Student: The target is 2-amino-4-hydroxy-6-hydroxymethyldihydropteridine pyrophosphokinase from Gammaproteobacteria.

Target sequence: MNQALVGLGSNVEAPLTQLADAYRRLSADPNITVETASSVYLSAPHGPKNQPDFYNAAISLHTTMPPEQLLKTLLSTETKMGRKRARHWGERCIDLDLLTYDRLEIASPDLVLPHPRAHQRRFVLDPLIELLGEDYLLPGTGTLQSLQAQCASQAIRVLCDFPR

Starting minibinder: SVEEMVRENISRIKKLLSSLSEKNRPELRKQYEDRFKEFEDFYERFAAGKLSEDEALDFNEFLKKLIHDMKEFKEEIKEEERQ

Computed backbone of the complex, before any changes:
Amino acid sequence: MNQALVGLGSNVEAPLTQLADAYRRLSADPNITVETASSVYLSAPHGPKNQPDFYNAAISLHTTMPPEQLLKTLLSTETKMGRKRARHWGERCIDLDLLTYDRLEIASPDLVLPHPRAHQRRFVLDPLIELLGEDYLLPGTGTLQSLQAQCASQAIRVLCDFPR
Amino acid sequence: SVEEMVRENISRIKKLLSSLSEKNRPELRKQYEDRFKEFEDFYERFAAGKLSEDEALDFNEFLKKLIHDMKEFKEEIKEEERQ
């Protein structure tokens, strides 16, 4: 069994519903066992400031799929959720990001692990600290605590429990 | 390199677009147009060599998700045509 950490994000209509739907879809996959989910965090958008705030969380899961197949499963889940709501072209309803897969470090056109931006984003680091503790080492970078300290200026807060 | 990954994925998108049948659904064509417009600034800056490495990583993530969506949509169209 391999452990993967997955980031979830939504800033469109009913973001808590999108997070819950993504959780259900991943939990229903026979090759995935979702272990834990973090609280939901509210964070400022990392782009134009006139966007809605993002609802972010992280999950820890176990899988027998290799990392490339897990990524494909995450992308397919995003696509199917977007298709369910697709009266609005270009709009995404959910982001599912593969953050880590065990301790692997990969850099290929199809897959980069750990996620190349995870160490720079409080909306990733804060949920991971909740799940794993401050001393967890993100492969190739540092402890979650040290990485979070470098992002202290990014506004974030705990919003609520993960919707089940 | 990140730049090479971006170039490869742009090439994949071009190939996927060229492989679409001439009878594209208007909704599909509009969907692609809208999504390309959201990233027009990144594309122009990349072509000009003015995209930072962090921005190129973000752009590459978008490109990978777009490619996946296009491939799944294309497969769904083929499945509908078989029925």
């Amino acid at each position: 069994m391999n452990q993967a950490l997955v980031g979830l994000g939504s800033n469109v209509e009913a973001p808590l519903t999108q997070l819950a739907d993504a959780y259900r879809r991943l939990s229903a996959d026979p090759n995935i066992t979702v272990e834990t989910a973090s609280s939901v965090y509210l964070s400022a958008p990392h782009g134009p400031k006139n966007q809605p705030d993002f609802y972010n969380a992280a999950i820890s899961l176990h899988t027998t799929m290799p990392p490339e197949q897990l990524l494909k499963t995450l992308l397919s889940t995003e696509t199917k959720m977007g298709r369910k709501r697709a009266r609005h072209w270009g709009e995404r309803c959910i982001d599912l990001d593969l953050l880590t897969y065990d301790r692997l470090e990969i850099a290929s056109p199809d897959l980069v692990l750990p996620h190349p931006r995870a160490h720079q984003r409080r909306f990733v680091l804060d949920p991971l600290i909740e799940l794993l503790g401050e001393d967890y080492l993100l492969p190739g970078t540092g402890t979650l605590q040290s990485l979070q300290a470098q992002c202290a200026s990014q506004a974030i807060r705990v919003l609520c429990d993960f919707p089940r | 390199s990140v730049e090479e990954m971006v170039r490869e994925n742009i090439s994949r998108i071009k190939k996927l677009l060229s492989s679409l049948s001439e009878k594209n659904r208007p909704e599909l064509r509009k969907q692609y147009e809208d999504r390309f417009k959201e990233f027009e600034d990144f594309y122009e800056r990349f072509a000009a060599g003015k995209l930072s490495e962090d921005e190129a990583l973000d752009f590459n993530e978008f490109l990978k998700k777009l490619i996946h969506d296009m491939k799944e949509f294309k497969e769904e169209i083929k499945e509908e045509e078989r029925q």

Tutor: Every structure and binding effect we discuss is computed, not measured.

Student: The binder's H68 touches the target's L75 and S76, hydrogen-bonding to S76. True or false: H68->F is predicted to favor binding.

Tutor: True, and strongly, so this mutant becomes the running best. F68 lies against the target's K72, L75 and S76. A nonpolar ring probably covers this helical surface well enough to outweigh the lost hydrogen bond.

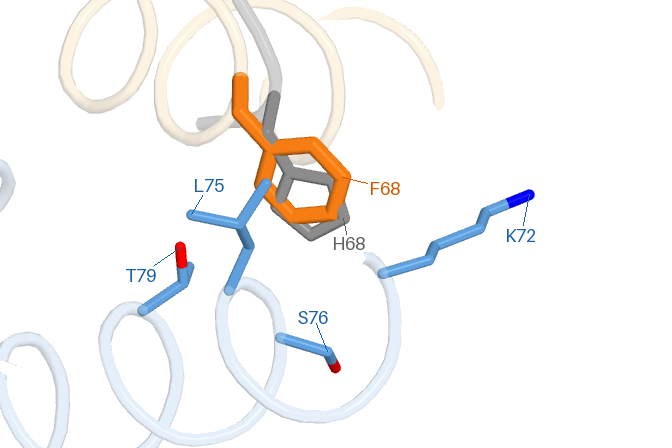
H68->F beside K72, L75, S76 and T79, with the old side chain gray, the new one orange and target residues blue. The close-ups each come from a single predicted structure, whose polar contacts are dashed; only those that persist from model to model count as bonds in the text.

Student: The binder's F39 rests on the target's P48. Does F39->R do anything to predicted binding?

Tutor: Yes, it weakens it greatly. R39 finds no lasting partner, and the binder's Y32 leaves the target's G90. A charged chain is likely a poor substitute for a ring against proline.

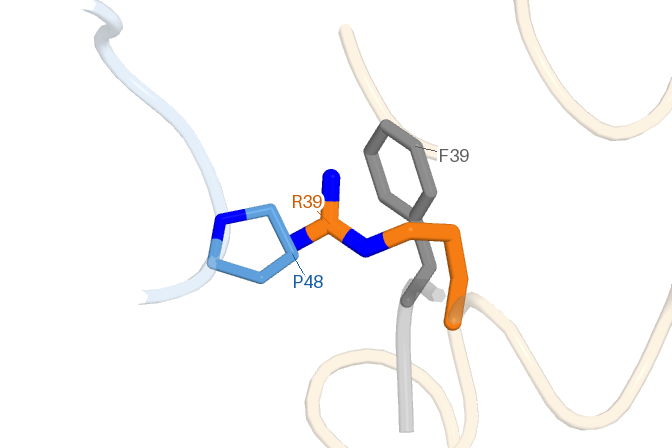
F39->R with the target's P48.

Student: The binder's Y32 contacts the target's G90, and F39 contacts P48. True or false: Y32->I with F39->L would cost predicted binding.

Tutor: True, some is lost. I32 meets the target's W89 instead, L39 makes no consistent contact, and the binder's F42 leaves the target's G47 and P48. The smaller side chains may lack the rings' reach, though their effects can't be separated.

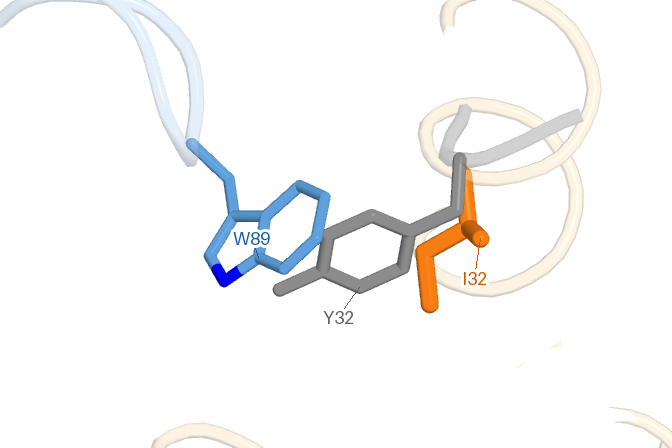
Y32->I with the target's W89, the old binder overlaid on the new pose.

Student: Is F39->N with F68->L neutral in the predictions? Those binder rings cover the target's P48 and its K72, L75 and S76, respectively.

Tutor: No, it's very detrimental. The binder can't be placed reliably, so there are no new contacts to read. Shrinking both rings plausibly removes too much nonpolar surface.

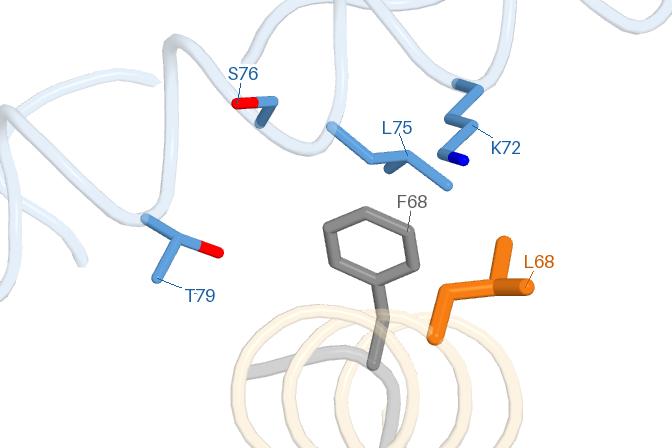
F68->L with the target's K72, L75, S76 and T79.

Student: The binder's F73 touches the target's R83 and W89. True or false: relative to the running best, F73->W should favor binding.

Tutor: False; it's predicted to disfavor binding sharply. W73 keeps R83 but loses W89, and the binder's Y32 and R35 no longer rest on the target's G90. The larger ring may fit poorly beside that loop.

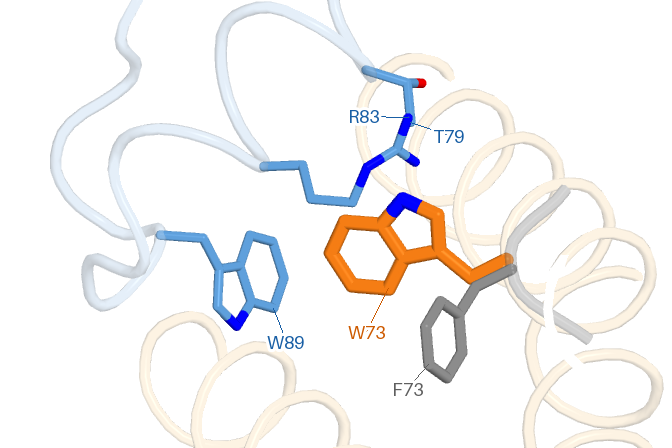
F73->W with the target's T79, R83 and W89.

Student: Does F73->E, replacing that same ring against R83 and W89, affect modelled binding?

Tutor: Yes, it weakens it. E73 holds on to neither, despite R83's opposite charge, and other contacts with the target's W89 and G90 disappear. Both substitutions suggest that phenylalanine's size and shape suit this spot.

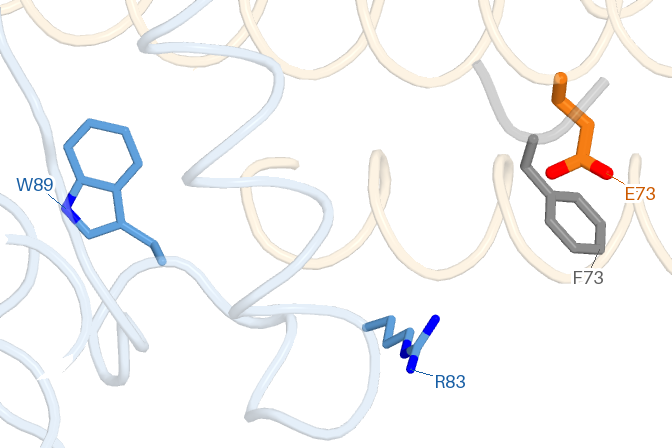
F73->E with the target's R83 and W89.

Student: The binder's D69 and E76 both form salt bridges with the target's R83, and D69 also touches T79. True or false: D69->S with E76->V would cost predicted binding.

Tutor: True, a great deal. S69 only grazes the target's T79 and G90, and V76 only brushes R83 and W89. Leaving R83 without these acidic partners is the likely cause.

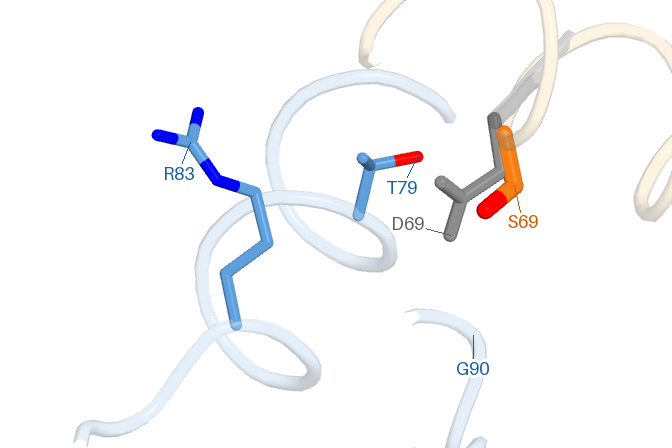
D69->S with the target's T79, R83 and G90.

Student: The binder's E38 skims the target's P48, while E61 hydrogen-bonds to H115 near the like-charged D97. Is E38->L with E61->R computed to be neutral?

Tutor: No, it's highly detrimental, and no dependable pose emerges. Arginine might complement D97, but it could also be repelled by the target's R121. Either mutation could be responsible.

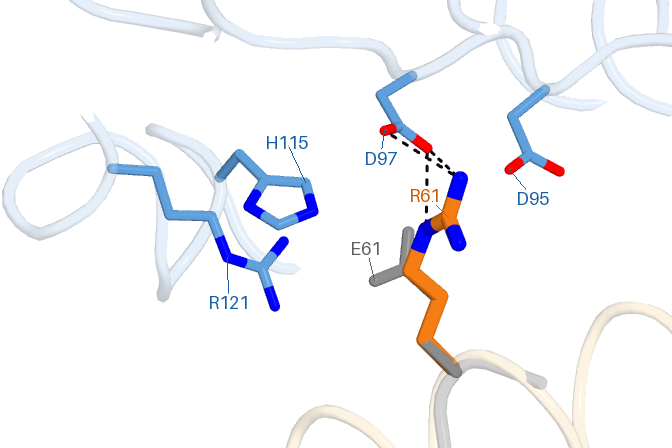
E61->R with the target's D95, D97, H115 and R121.

Student: The binder's F68 covers the target's K72, L75 and S76, and D69 engages T79 and R83. True or false: F68->Y with D69->N is expected to favor binding.

Tutor: False; predicted binding falls steeply, and the binder's placement becomes uncertain. The added hydroxyl may be hard to accommodate, or R83 may miss the negative charge.

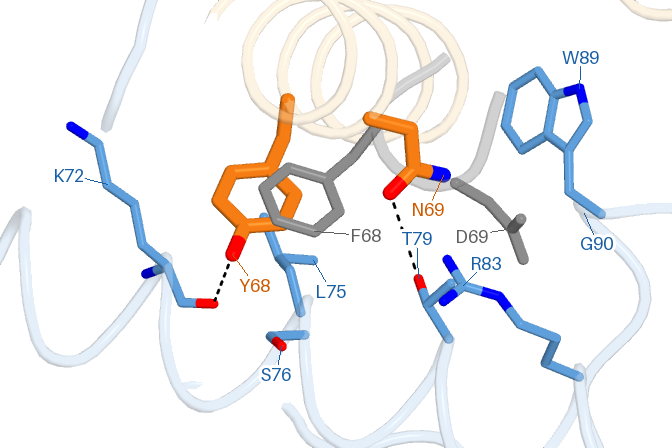
F68->Y and D69->N with the target's K72, L75, S76, T79, R83, W89 and G90.

Student: The binder's E38 has only that glancing contact with the target's P48. Does E38->W do anything to computed binding?

Tutor: Yes, it weakens it. W38 finds no stable partner, and the pose shifts, gaining contacts at the target's P109 and D110 while losing some at W89 and G90. The contacts don't reveal why it moves.

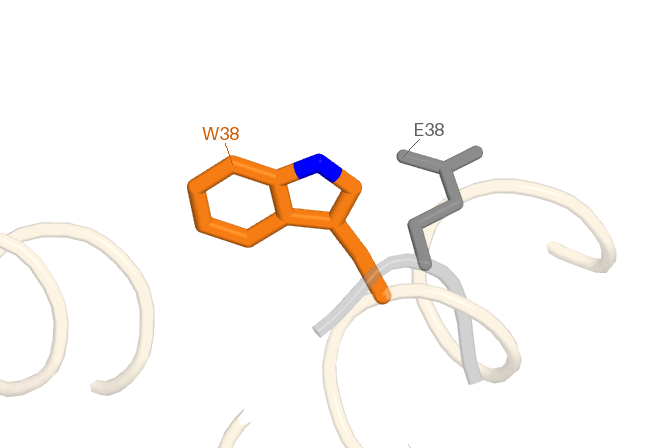
E38->W, with the old binder overlaid on the new pose and no target residue close enough to draw.

Student: The binder's Q31 and R35 hydrogen-bond to the target's backbone at W89 and G90, respectively. True or false: Q31->D with R35->G would cost predicted binding.

Tutor: True, heavily, and no trustworthy pose remains. Neither replacement has a side chain that can donate those bonds, and glycine may also loosen the binder's second helix.

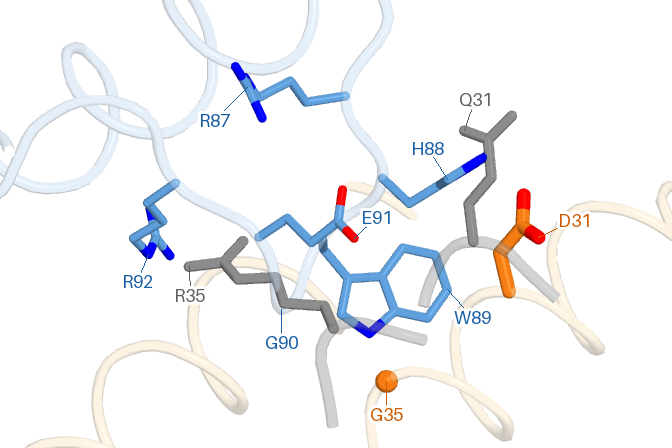
Q31->D and R35->G with the target's loop from R87 to R92.

Student: The binder's K65 forms salt bridges with the target's E78, D95 and D97, and E38 just reaches P48. Is E38->L with K65->I neutral in the predictions?

Tutor: No, it's severely detrimental, with no credible placement. Isoleucine can't balance that acidic cluster, which is a plausible cause. But E38->L also appeared in an earlier unplaceable mutant, so it may share the blame.

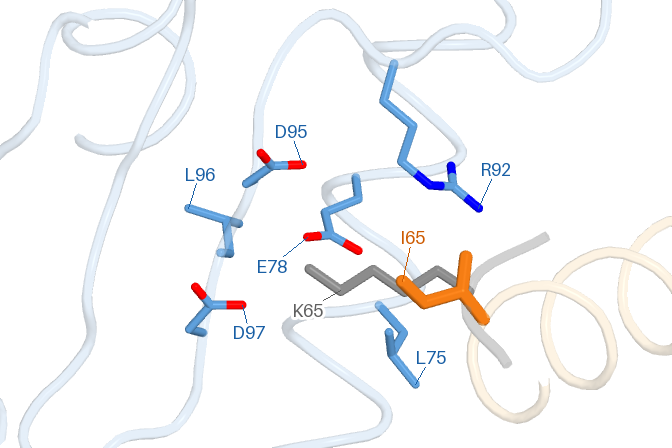
K65->I with the target's L75, E78, R92, D95, L96 and D97.

Student: The binder's E72 lies just within reach of the target's R83. True or false: E72->R is predicted to favor binding.

Tutor: False; it strongly disfavors it, leaving the pose unresolved. A positive charge here may repel R83 and compete for its acidic partners. Even a marginal contact can restrict which charge fits.

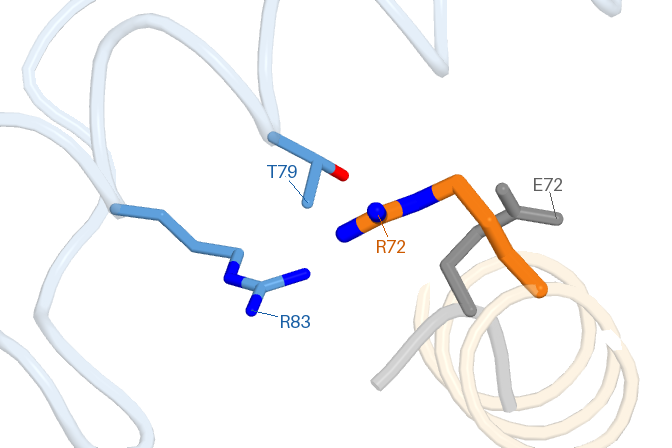
E72->R with the target's T79 and R83.

Student: Neither E27 nor N60 of the binder makes regular contact with the target. Does E27->D with N60->F change predicted binding?

Tutor: Yes, it strengthens it, and both mutations enter the running best. F60 settles against the target's P109 and V112, and the binder's M5 now meets A107, S108 and P109. D27 still has no partner, so the new nonpolar contact is the likelier source, though neither mutation is tested alone.

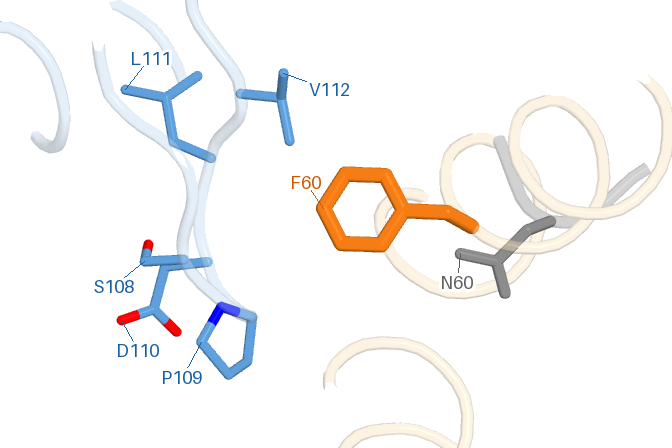
N60->F with the target's S108, P109, D110, L111 and V112.

Student: The binder's D58 forms salt bridges with the target's R117 and R121, while E72 grazes R83. True or false: D58->H with E72->D would cost modelled binding.

Tutor: True, the loss is large. H58 keeps just a hydrogen bond to R117, and the binder's D54 loses its bond to the target's Q120. D72 gains a salt bridge with R83, but that apparently can't make up for removing the acid from the arginine pair.

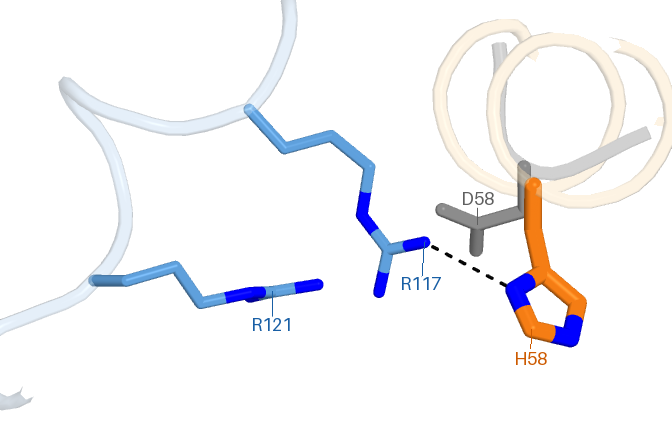
D58->H with the target's R117 and R121.

Student: The binder's D54 hydrogen-bonds to the target's R117 and Q120, and E61 lies against H115 and P116. Is D54->N with E61->L predicted to be neutral?

Tutor: No, it's beneficial, and both are carried forward. N54 still touches R117 and bonds to Q120, though the backbone hydrogen bond with R117 goes. L61 retains H115 and P116. Leucine may suit those rings while removing a negative charge near the target's D97, which would fit with arginine not being the only way to relieve that repulsion. Still, neither mutation can take sole credit.

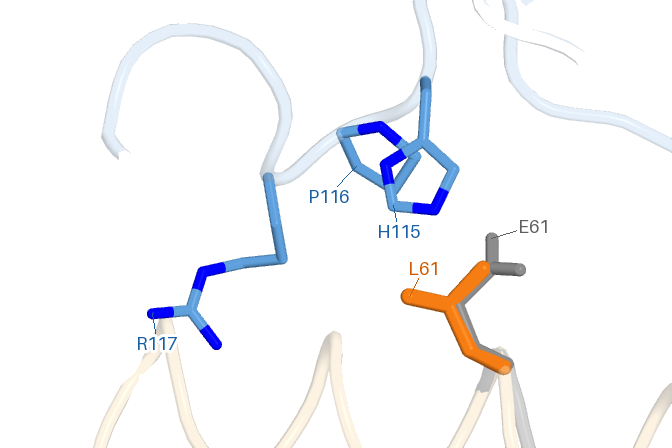
E61->L with the target's H115, P116 and R117.

Student: The binder's M5 nestles against the target's A107, S108, P109 and V112, and Q31 touches W89. True or false: M5->R with Q31->V should favor binding.

Tutor: False; it's predicted to disfavor it. V31 keeps W89, but R5 only brushes S108 and P109, and the binder's E8, N9 and R12 lose their hold on the target's P109 and D110. A charge on this largely nonpolar patch probably unseats the first helix.

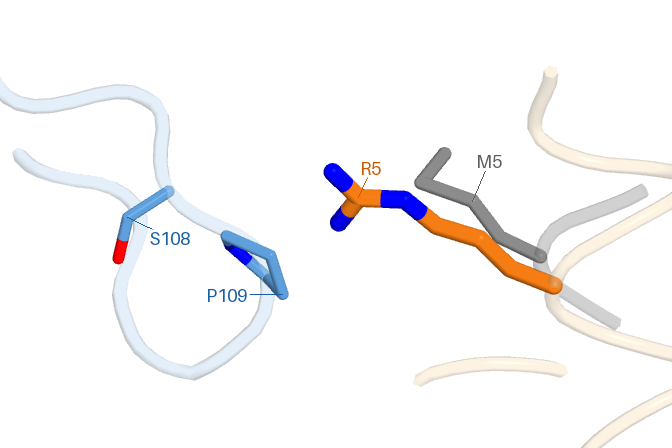
M5->R with the target's S108 and P109, the old binder overlaid on the new pose.

Student: Which design comes out best overall?

Tutor: The one carrying H68->F, E27->D, N60->F, D54->N and E61->L. Its predicted binding is far better than the start's, and its interface is modelled with confidence.

Final sequence: SVEEMVRENISRIKKLLSSLSEKNRPDLRKQYEDRFKEFEDFYERFAAGKLSENEALDFFLFLKKLIFDMKEFKEEIKEEERQ

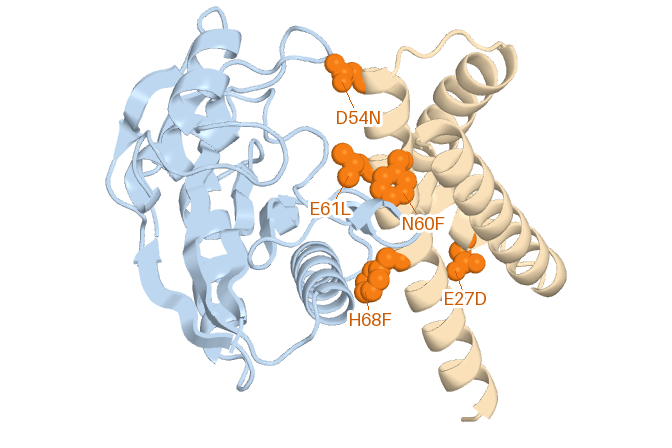
The final complex, with the target pale blue, the binder pale orange and the side chains that differ from the start as orange spheres.

Student: So what does this target want from a binder?

Tutor: The predictions favor nonpolar contacts interspersed with matched charges, mostly on the binder's third helix. The clearest gain is F68 against the target's K72, L75 and S76. With less certainty, because the evidence comes from paired mutations, they favor binder F60 and M5 around the target's P109 and V112, L61 against H115 and P116, and N54 bonding to Q120.

For charge, they favor binder K65 facing the target's E78, D95 and D97, D58 facing R117 and R121, and acids at binder positions 69 and 76 near R83. They also favor keeping phenylalanine at binder positions 39 and 73, although neither is a main contact in the final model.

They disfavor stripping those charges, putting arginine at binder position 72 or on nonpolar patches, and introducing tryptophan at 38 or 73.